The target is a RimJ/RimL family protein N-acetyltransferase from Chitinophagaceae. The site considered here brings together a short helix, neighbouring strands and several loops. The binder was an antibody Fv.

Target sequence: MEIFASTPRLILREMIPADAPGMLALDGDPAVVQYVGGITISTLDEAREKIRFIRQQYASNRIGRWAVIEKSSNNFVGWAGLKLVTEPVHQQVNFYDVGYRFIPQYWGKGYATECAIASLKYGFEQLQPDYLYAWTDAGNAASAHVLTKVGFQLTDTFIHDGVPSNWFEISRVSWQSRIR

Starting binder: VH: QVQLQQSDAELVKPGASVKISCKASGYISNLGVLHWVKQKPEQGLEWIGYIISYNGNTKYNEKFKGKATLTADKSSSTAYMQLNSLTSEDSAVYFCKMAGKEYWGQGTTLTVSS VL: DIVMTQSQKFMSTSLGNRVSVTCKASQNVYSKLAWFQQKPGQSPKTLIYSASNRHSGVPDRFTGSGSGTDFTLTINNVQSEDLAEYFCQQLDSLPLTFGGGTKLEIK

Predicted structure:
Amino acid sequence: MEIFASTPRLILREMIPADAPGMLALDGDPAVVQYVGGITISTLDEAREKIRFIRQQYASNRIGRWAVIEKSSNNFVGWAGLKLVTEPVHQQVNFYDVGYRFIPQYWGKGYATECAIASLKYGFEQLQPDYLYAWTDAGNAASAHVLTKVGFQLTDTFIHDGVPSNWFEISRVSWQSRIR
Amino acid sequence: QVQLQQSDAELVKPGASVKISCKASGYISNLGVLHWVKQKPEQGLEWIGYIISYNGNTKYNEKFKGKATLTADKSSSTAYMQLNSLTSEDSAVYFCKMAGKEYWGQGTTLTVSS
Amino acid sequence: DIVMTQSQKFMSTSLGNRVSVTCKASQNVYSKLAWFQQKPGQSPKTLIYSASNRHSGVPDRFTGSGSGTDFTLTINNVQSEDLAEYFCQQLDSLPLTFGGGTKLEIK
């Protein structure tokens, strides 16, 4: 089980089959999936399938979303990190997307910000792209706030499968300037 | 469970204005992005526009600029569509729908009677 | 504006038969197309998203196919509850546009 990052309060590690109860608590909650298609899961088998999909990305792309573990409780609180997007989105292809989701009881603690910071550091230091990207449902103010706070710039808007969406970018140069 | 509840059917005279509401209930504290759609029996479905509920930003189908005005009240999780200068061509069923989701309002029938 | 054309406005069939509803886009919409079912007096209901993916709870006798500009909704083993109007909608660009609809009648 590989650890990708450690923050003051969180461990970001390889997602494993044992995380299925946590994944069900996460993606089984309508509030969590509101801005990402609105489709919940209801069984452990569905949660295992989502974990299998993420683990296939580790094998195929050498990167994928990480389990987020709260240090104080050892609880699974959500997922975060980088994904290689191989399909075209907003005129980009083969780019790294920064993303995160948290079980609602852990909202409002600044965990999304901690994970986004850690994801930028890992991405620029280990994967070394010129840019990192994110996009959000245009109605998702909380996610836009987190992305802006950690240094992403809103550079465009677009329609993603009928959903008005915001496109965010951060260059390696801009990121290096911020951490100095 | 999210529900979108629209205001009741309206019967109005030509030249009037009407304001149709769409209220979200359940676990969602805001509407996100909300689409509005017009349906006439013989002309099918037309997209009117959307509103981003938290900041009020809108995008309109060019056909509906000046006809429709979209607003939202974050505190009540309610969006509104005002239709102005009504004619018989505005008689239709109007739906609200959350973007990227399968939550449609039940529809509001507007009848503009001369 | 992207024009979505459903060339057949009405279709009539018998229980158990197979029907195909077609939809053509005036330009490439990739796979960004949904199919909706609307029964009289009801809101539309999503059957198919992303051209070929069934929405949760939709029977597998409904299948979507196609990409680019030509799309098909196929209903196998038509049931009495399939009496409805069927619409396509492109989700690629604004304004979002719908096909004119196809009313399925069951004898």

Binder residues carry the prefix H: (heavy chain) or L: (light chain), and target residues carry none. Numbering is sequential along each chain. All structures and binding changes were predicted by computation, and none was confirmed by measurement. Each trial was built on the current lead and compared with it, beginning with the starting design.

## Trial 1

For H:Tyr50Val + L:Leu94Trp, the predicted strength of binding shrank. The pair reduced a side chain in CDR-H2 and enlarged one in CDR-L3. Neither starting design nor variant could be placed reliably on the target, so contacts offered no explanation.

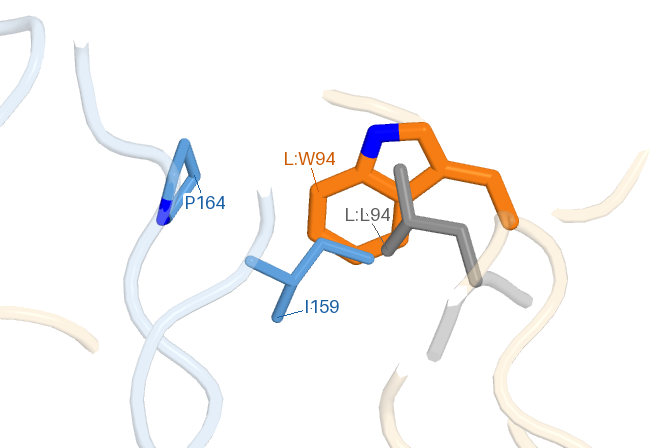
L:Leu94Trp near Ile159 and Pro164, with the old side chain gray, the new one orange and target residues blue. Each close-up shows one of several predicted models, with close polar atoms joined by dashes; the text counts only contacts that most of the models share.

## Trial 2

With H:Leu31Phe in place, the binder was predicted to bind more loosely. An aromatic ring replaced a branched chain in CDR-H1, but the binding mode remained uncertain and the cause unknown.

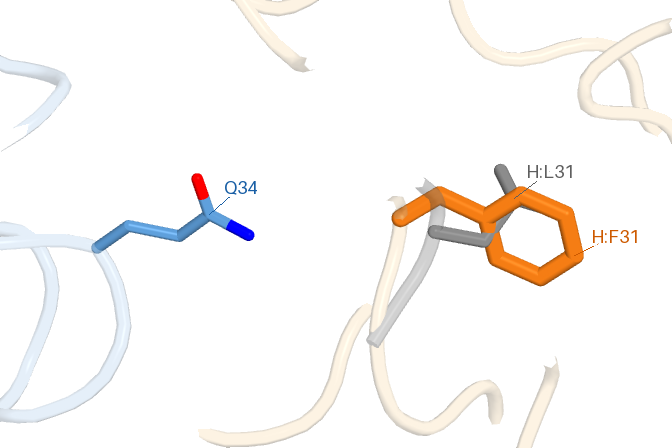
H:Leu31Phe near Gln34.

## Trial 3

In the L:Leu94Ile variant, the binder's modelled hold was weaker. This CDR-L3 substitution only moved a branch closer to the backbone. Again there was no dependable pose to interpret.

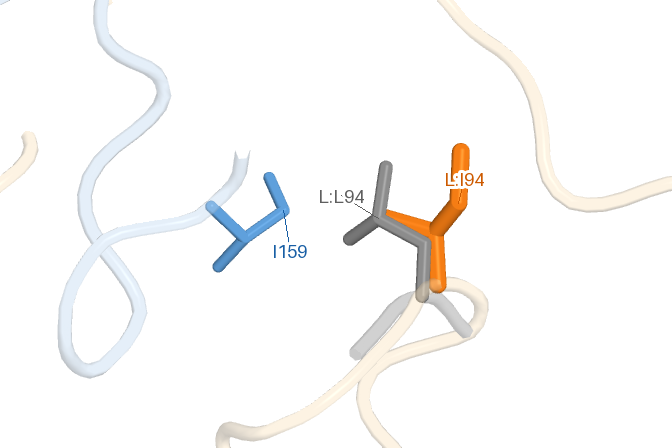
L:Leu94Ile near Ile159.

## Trial 4

Predicted affinity for H:Lys101His went up sharply, and the variant became the current lead. A well-defined complex emerged, with this CDR-H3 histidine resting against Gly38. Glycine leaves its backbone exposed, and a flat, mostly neutral ring plausibly suited that surface better than a flexible, charged lysine.

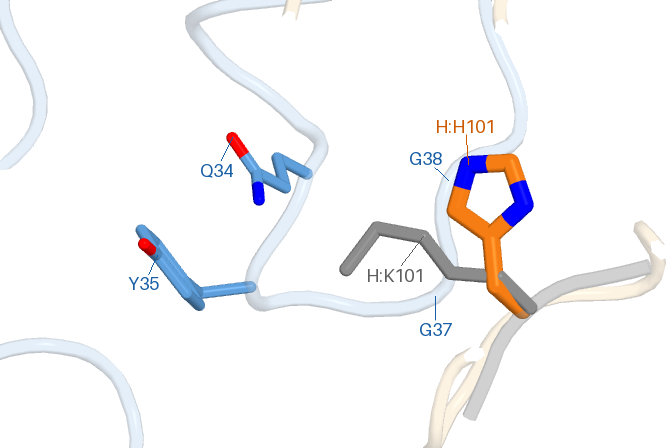
H:Lys101His with Gln34, Tyr35, Gly37 and Gly38.

## Trial 5

The prediction for H:Ile28Trp + H:Tyr50Phe + L:Ser50Phe was a large loss of binding. In the lead, H:Ile28 lay against Gln34, H:Tyr50 against Pro164, and L:Ser50 of CDR-L2 grazed Asp161. The variant had no reliable pose. Added bulk or lost hydroxyls could have been responsible, but the three effects were inseparable.

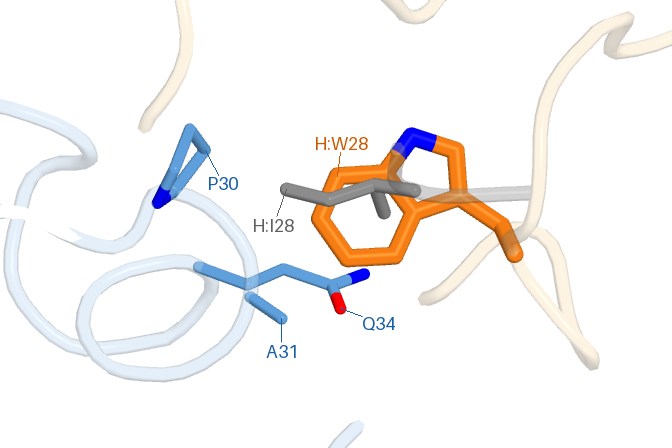
H:Ile28Trp with Pro30, Ala31 and Gln34.

## Trial 6

Computed affinity after L:Lys32His improved, giving a new lead. The CDR-L1 lysine had only brushed Asp161, whereas histidine packed against it, and L:Ser50 gained a hydrogen bond to the same aspartate. Close fit apparently mattered more here than a loosely placed opposite charge.

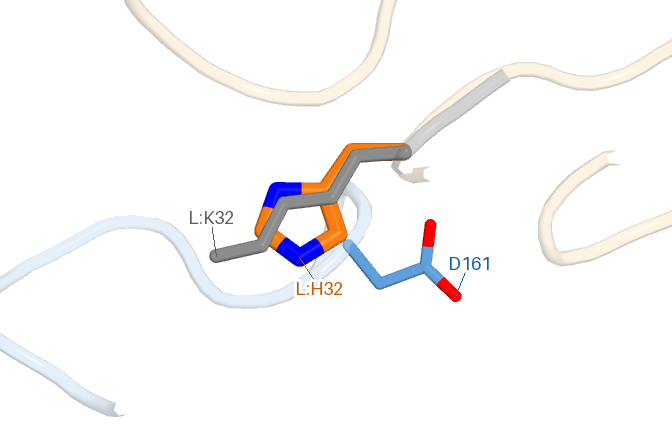
L:Lys32His beside Asp161.

## Trial 7

For H:His35Arg + L:Leu91Phe, predicted binding strength fell steeply, and the pose became uncertain. H:His35 of CDR-H1 had hydrogen-bonded to the Gly162 backbone and touched Pro164. L:Leu91 of CDR-L3 had packed against Asp161 and Gly162, with a backbone-to-backbone hydrogen bond to the latter. Either larger side chain may have crowded this closely held turn.

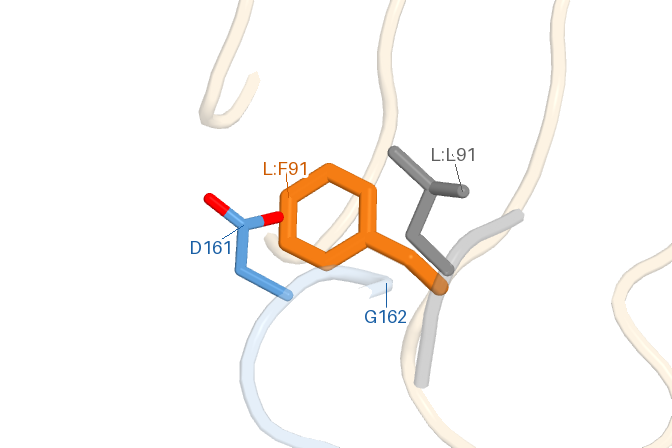
L:Leu91Phe with Asp161 and Gly162, the variant laid onto the earlier design's pose.

## Trial 8

With H:Tyr27Pro + L:Asp92Asn, the binder was predicted to bind more tightly, and both substitutions were carried forward. Proline kept the tyrosine's contact with Pro30, and asparagine, like aspartate, only skimmed Ile159. Elsewhere, L:His32 gained a hydrogen bond to Asp161, while H:His35 lost contact with Pro164. A stiffer CDR-H1 or less negative charge near Asp161 might have helped, though neither was tested alone.

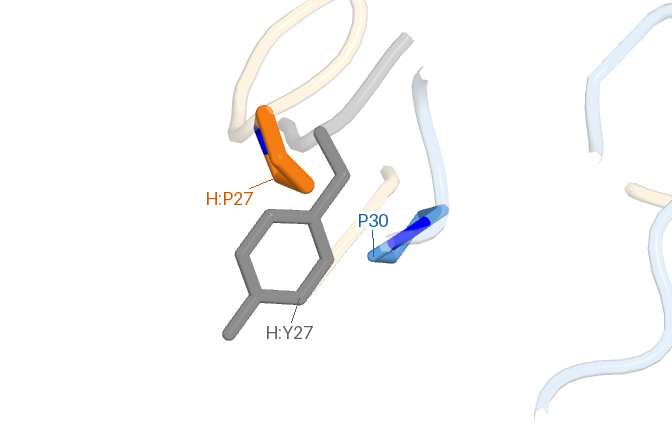
H:Tyr27Pro beside Pro30.

## Trial 9

In the H:Val33Thr variant, the modelled hold was much weaker. This CDR-H1 valine had packed against Ala138 and Pro164, but threonine made only a glancing contact with Asp137. The pose shifted, separating H:Ile28 from Gln34 and H:Ile52 from Ala138. In this background, swapping a methyl for a hydroxyl seemed to unsettle a nonpolar patch.

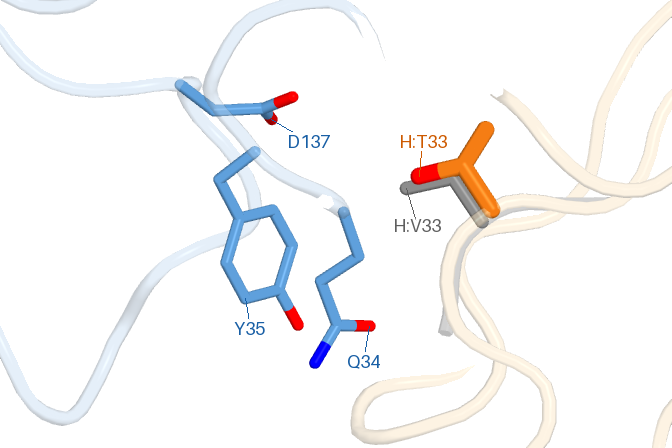
H:Val33Thr with Gln34, Tyr35 and Asp137, the old binder laid onto the new pose.

## Trial 10

Predicted affinity for H:Ile28Thr went down. Isoleucine in CDR-H1 had covered Pro30, Ala31 and Gln34. Threonine retained only Gln34, adding a hydrogen bond to it. That bond apparently did not repay the lost nonpolar contact with the helix.

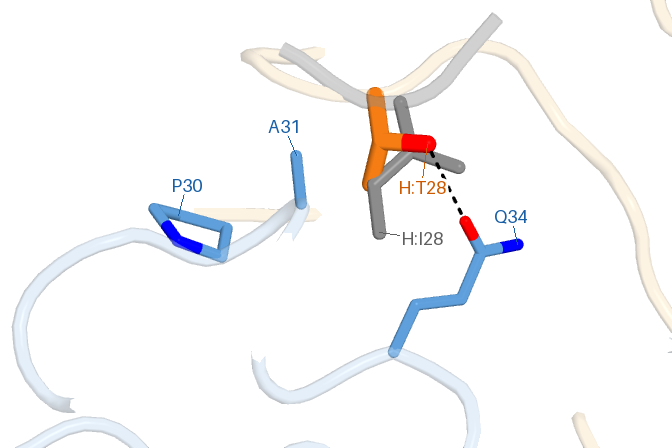
H:Ile28Thr with Pro30, Ala31 and Gln34.

## Trial 11

The prediction for H:Tyr50Asp was essentially no change in binding, and the lead was retained. Tyrosine had rested on Pro164, whereas aspartate formed a salt bridge with Arg62 in a different pose. The tie therefore compared two binding modes and did not show that aspartate suited the surface at Pro164.

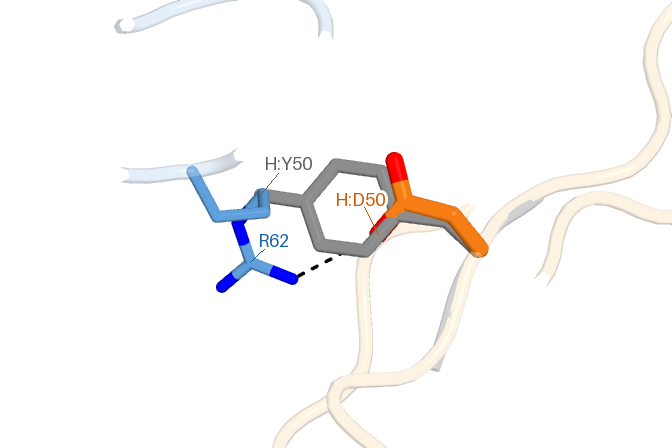
H:Tyr50Asp with Arg62, the old binder laid onto the new pose.

## Trial 12

Computed affinity after H:Val33Thr + H:Tyr54Gly + L:Tyr49Met improved, and all three entered the lead. Threonine kept valine's contact with Pro164 but not Ala138. H:Tyr54 of CDR-H2 had touched Gly139 and Ala141, and the framework residue L:Tyr49 had touched Ile39; neither replacement made lasting contact. H:Ile28 left Gln34, while H:Ser29 settled against Ala31 and formed backbone and side-chain hydrogen bonds with Gln34.

Removing the rings may have let the binder reseat itself, although no single substitution could be credited. H:Val33Thr had fared badly alone, so its effect probably depended on its companions.

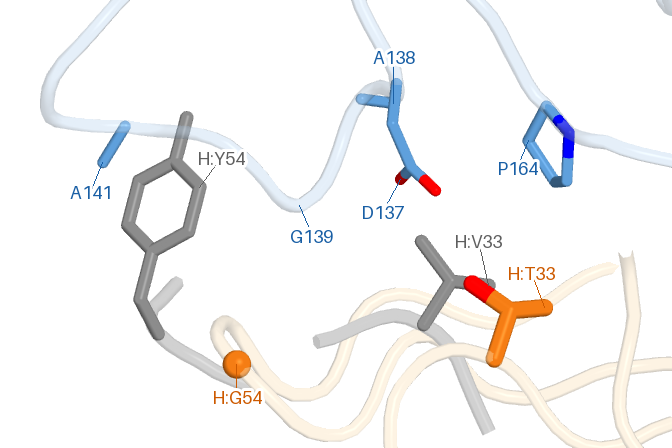
H:Val33Thr and H:Tyr54Gly with Asp137, Ala138, Gly139, Ala141 and Pro164.

## Trial 13

For H:Ser29Tyr, the predicted strength of binding held about level, and serine stayed. Tyrosine preserved the Ala31 contact and the backbone hydrogen bond to Gln34, but exchanged serine's other hydrogen bond for packing against that glutamine. H:Pro27 also lost Pro30. Gains and losses seemed to cancel.

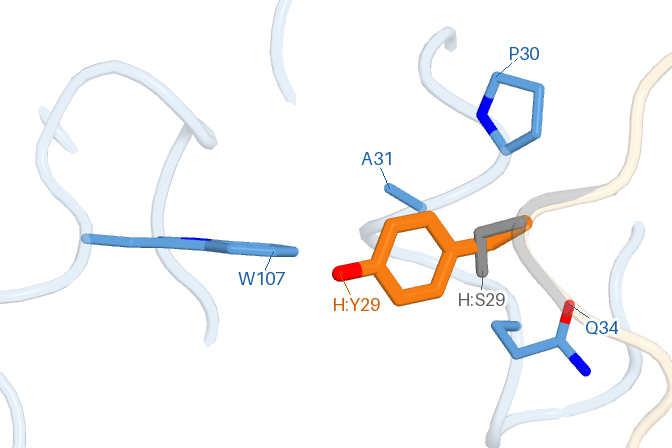
H:Ser29Tyr with Pro30, Ala31, Gln34 and Trp107.

## Trial 14

With H:Pro27Tyr + H:Tyr50Gly + H:Ile52Tyr, the binder was predicted to bind far more loosely and had no trustworthy pose. H:Pro27 had touched Pro30, H:Tyr50 had touched Pro164, and H:Ile52 had spanned Ala138 and Pro164. Stripping one CDR-H2 side chain while enlarging another may have spoiled the fit around Pro164, but the reversion at H:27 could also have contributed.

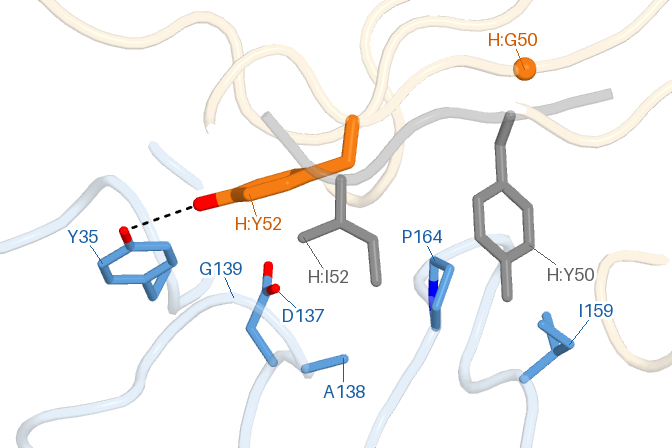
H:Ile52Tyr and H:Tyr50Gly with Tyr35, Asp137, Ala138, Gly139, Ile159 and Pro164.

## Trial 15

In the H:Ile52Phe variant, the modelled hold was much weaker. Phenylalanine kept isoleucine's contact with Ala138 but reached Gly139 in place of Pro164. H:Ser29 lost its Ala31 contact and both hydrogen bonds to Gln34. The ring was probably too bulky, disturbing the heavy chain's seating as far away as the helix.

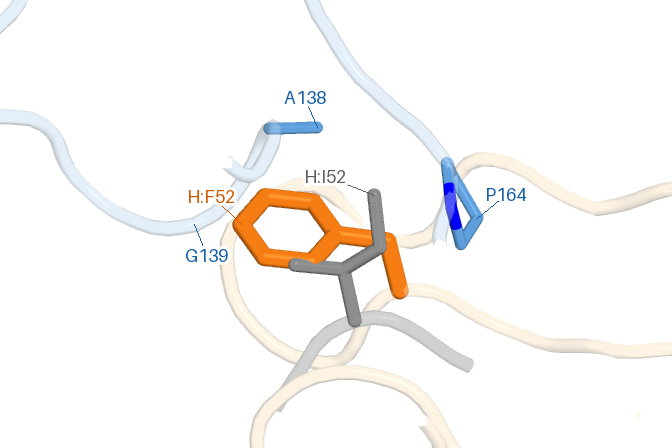
H:Ile52Phe with Ala138, Gly139 and Pro164.

## Trial 16

Predicted affinity for H:Leu31Met + H:Ala99Leu + L:Ser50Lys dropped greatly, and no reliable pose remained. H:Leu31 had lightly touched Gln34, H:Ala99 of CDR-H3 had grazed Gly162 and Val163, and L:Ser50 had hydrogen-bonded to Asp161. Crowding at that turn was a plausible cause, despite lysine's complementary charge, but no substitution was isolated.

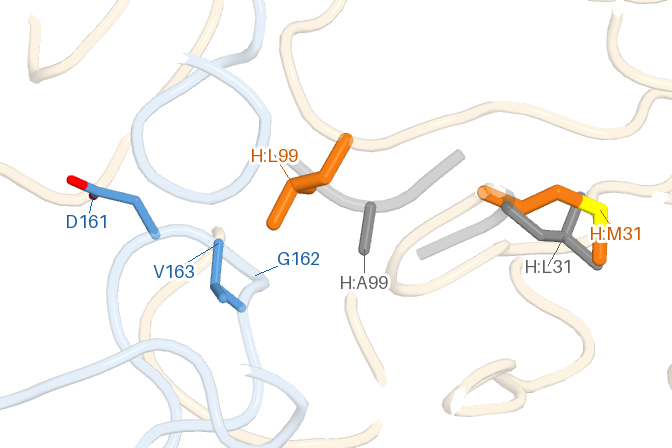
H:Ala99Leu and H:Leu31Met with Asp161, Gly162 and Val163.

## The resulting design

The best design was that of trial 12, carrying H:Tyr27Pro + H:Val33Thr + H:Tyr54Gly + H:Lys101His + L:Lys32His + L:Tyr49Met + L:Asp92Asn. It had a confidently modelled interface and was predicted to bind far better than the start.

Final binder: VH: QVQLQQSDAELVKPGASVKISCKASGPISNLGTLHWVKQKPEQGLEWIGYIISGNGNTKYNEKFKGKATLTADKSSSTAYMQLNSLTSEDSAVYFCKMAGHEYWGQGTTLTVSS VL: DIVMTQSQKFMSTSLGNRVSVTCKASQNVYSHLAWFQQKPGQSPKTLIMSASNRHSGVPDRFTGSGSGTDFTLTINNVQSEDLAEYFCQQLNSLPLTFGGGTKLEIK

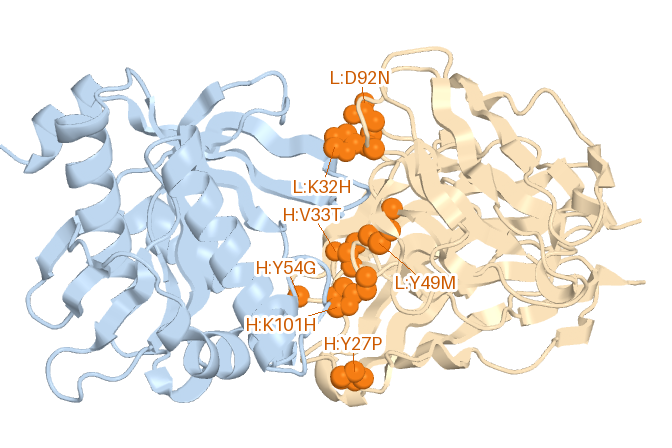
The whole final complex, with the target pale blue, the binder pale orange and side chains that differ from the start as orange spheres.

At the helix and its adjoining loop, the predictions favored histidine at H:101, lying against Gln34, Gly37 and Gly38 and hydrogen-bonding to the Gln34 backbone. H:Ser29 and H:Asn30 added hydrogen bonds to Gln34, the asparagine also to Tyr35, while H:Pro27 covered Pro30. H:29 tolerated tyrosine, and H:28 did better with isoleucine than threonine.

At Asp161 and Gly162, they favored compact hydrogen-bonding partners: L:His32 and L:Ser50 for the aspartate, H:His35 for the glycine backbone, and L:Leu91 for packing and backbone bonds to both. Pro164 was covered by H:Thr33, H:Tyr50 and H:Ile52, the last also reaching Ala138. L:Leu94 on Ile159 and L:Tyr30 on Pro88 completed the interface.

The predictions disfavored an aromatic ring at H:52, threonine at H:33 introduced alone, and combinations that enlarged side chains around Asp161 and Gly162. Overall, they favored close fit and well-placed hydrogen bonds over added bulk or charge.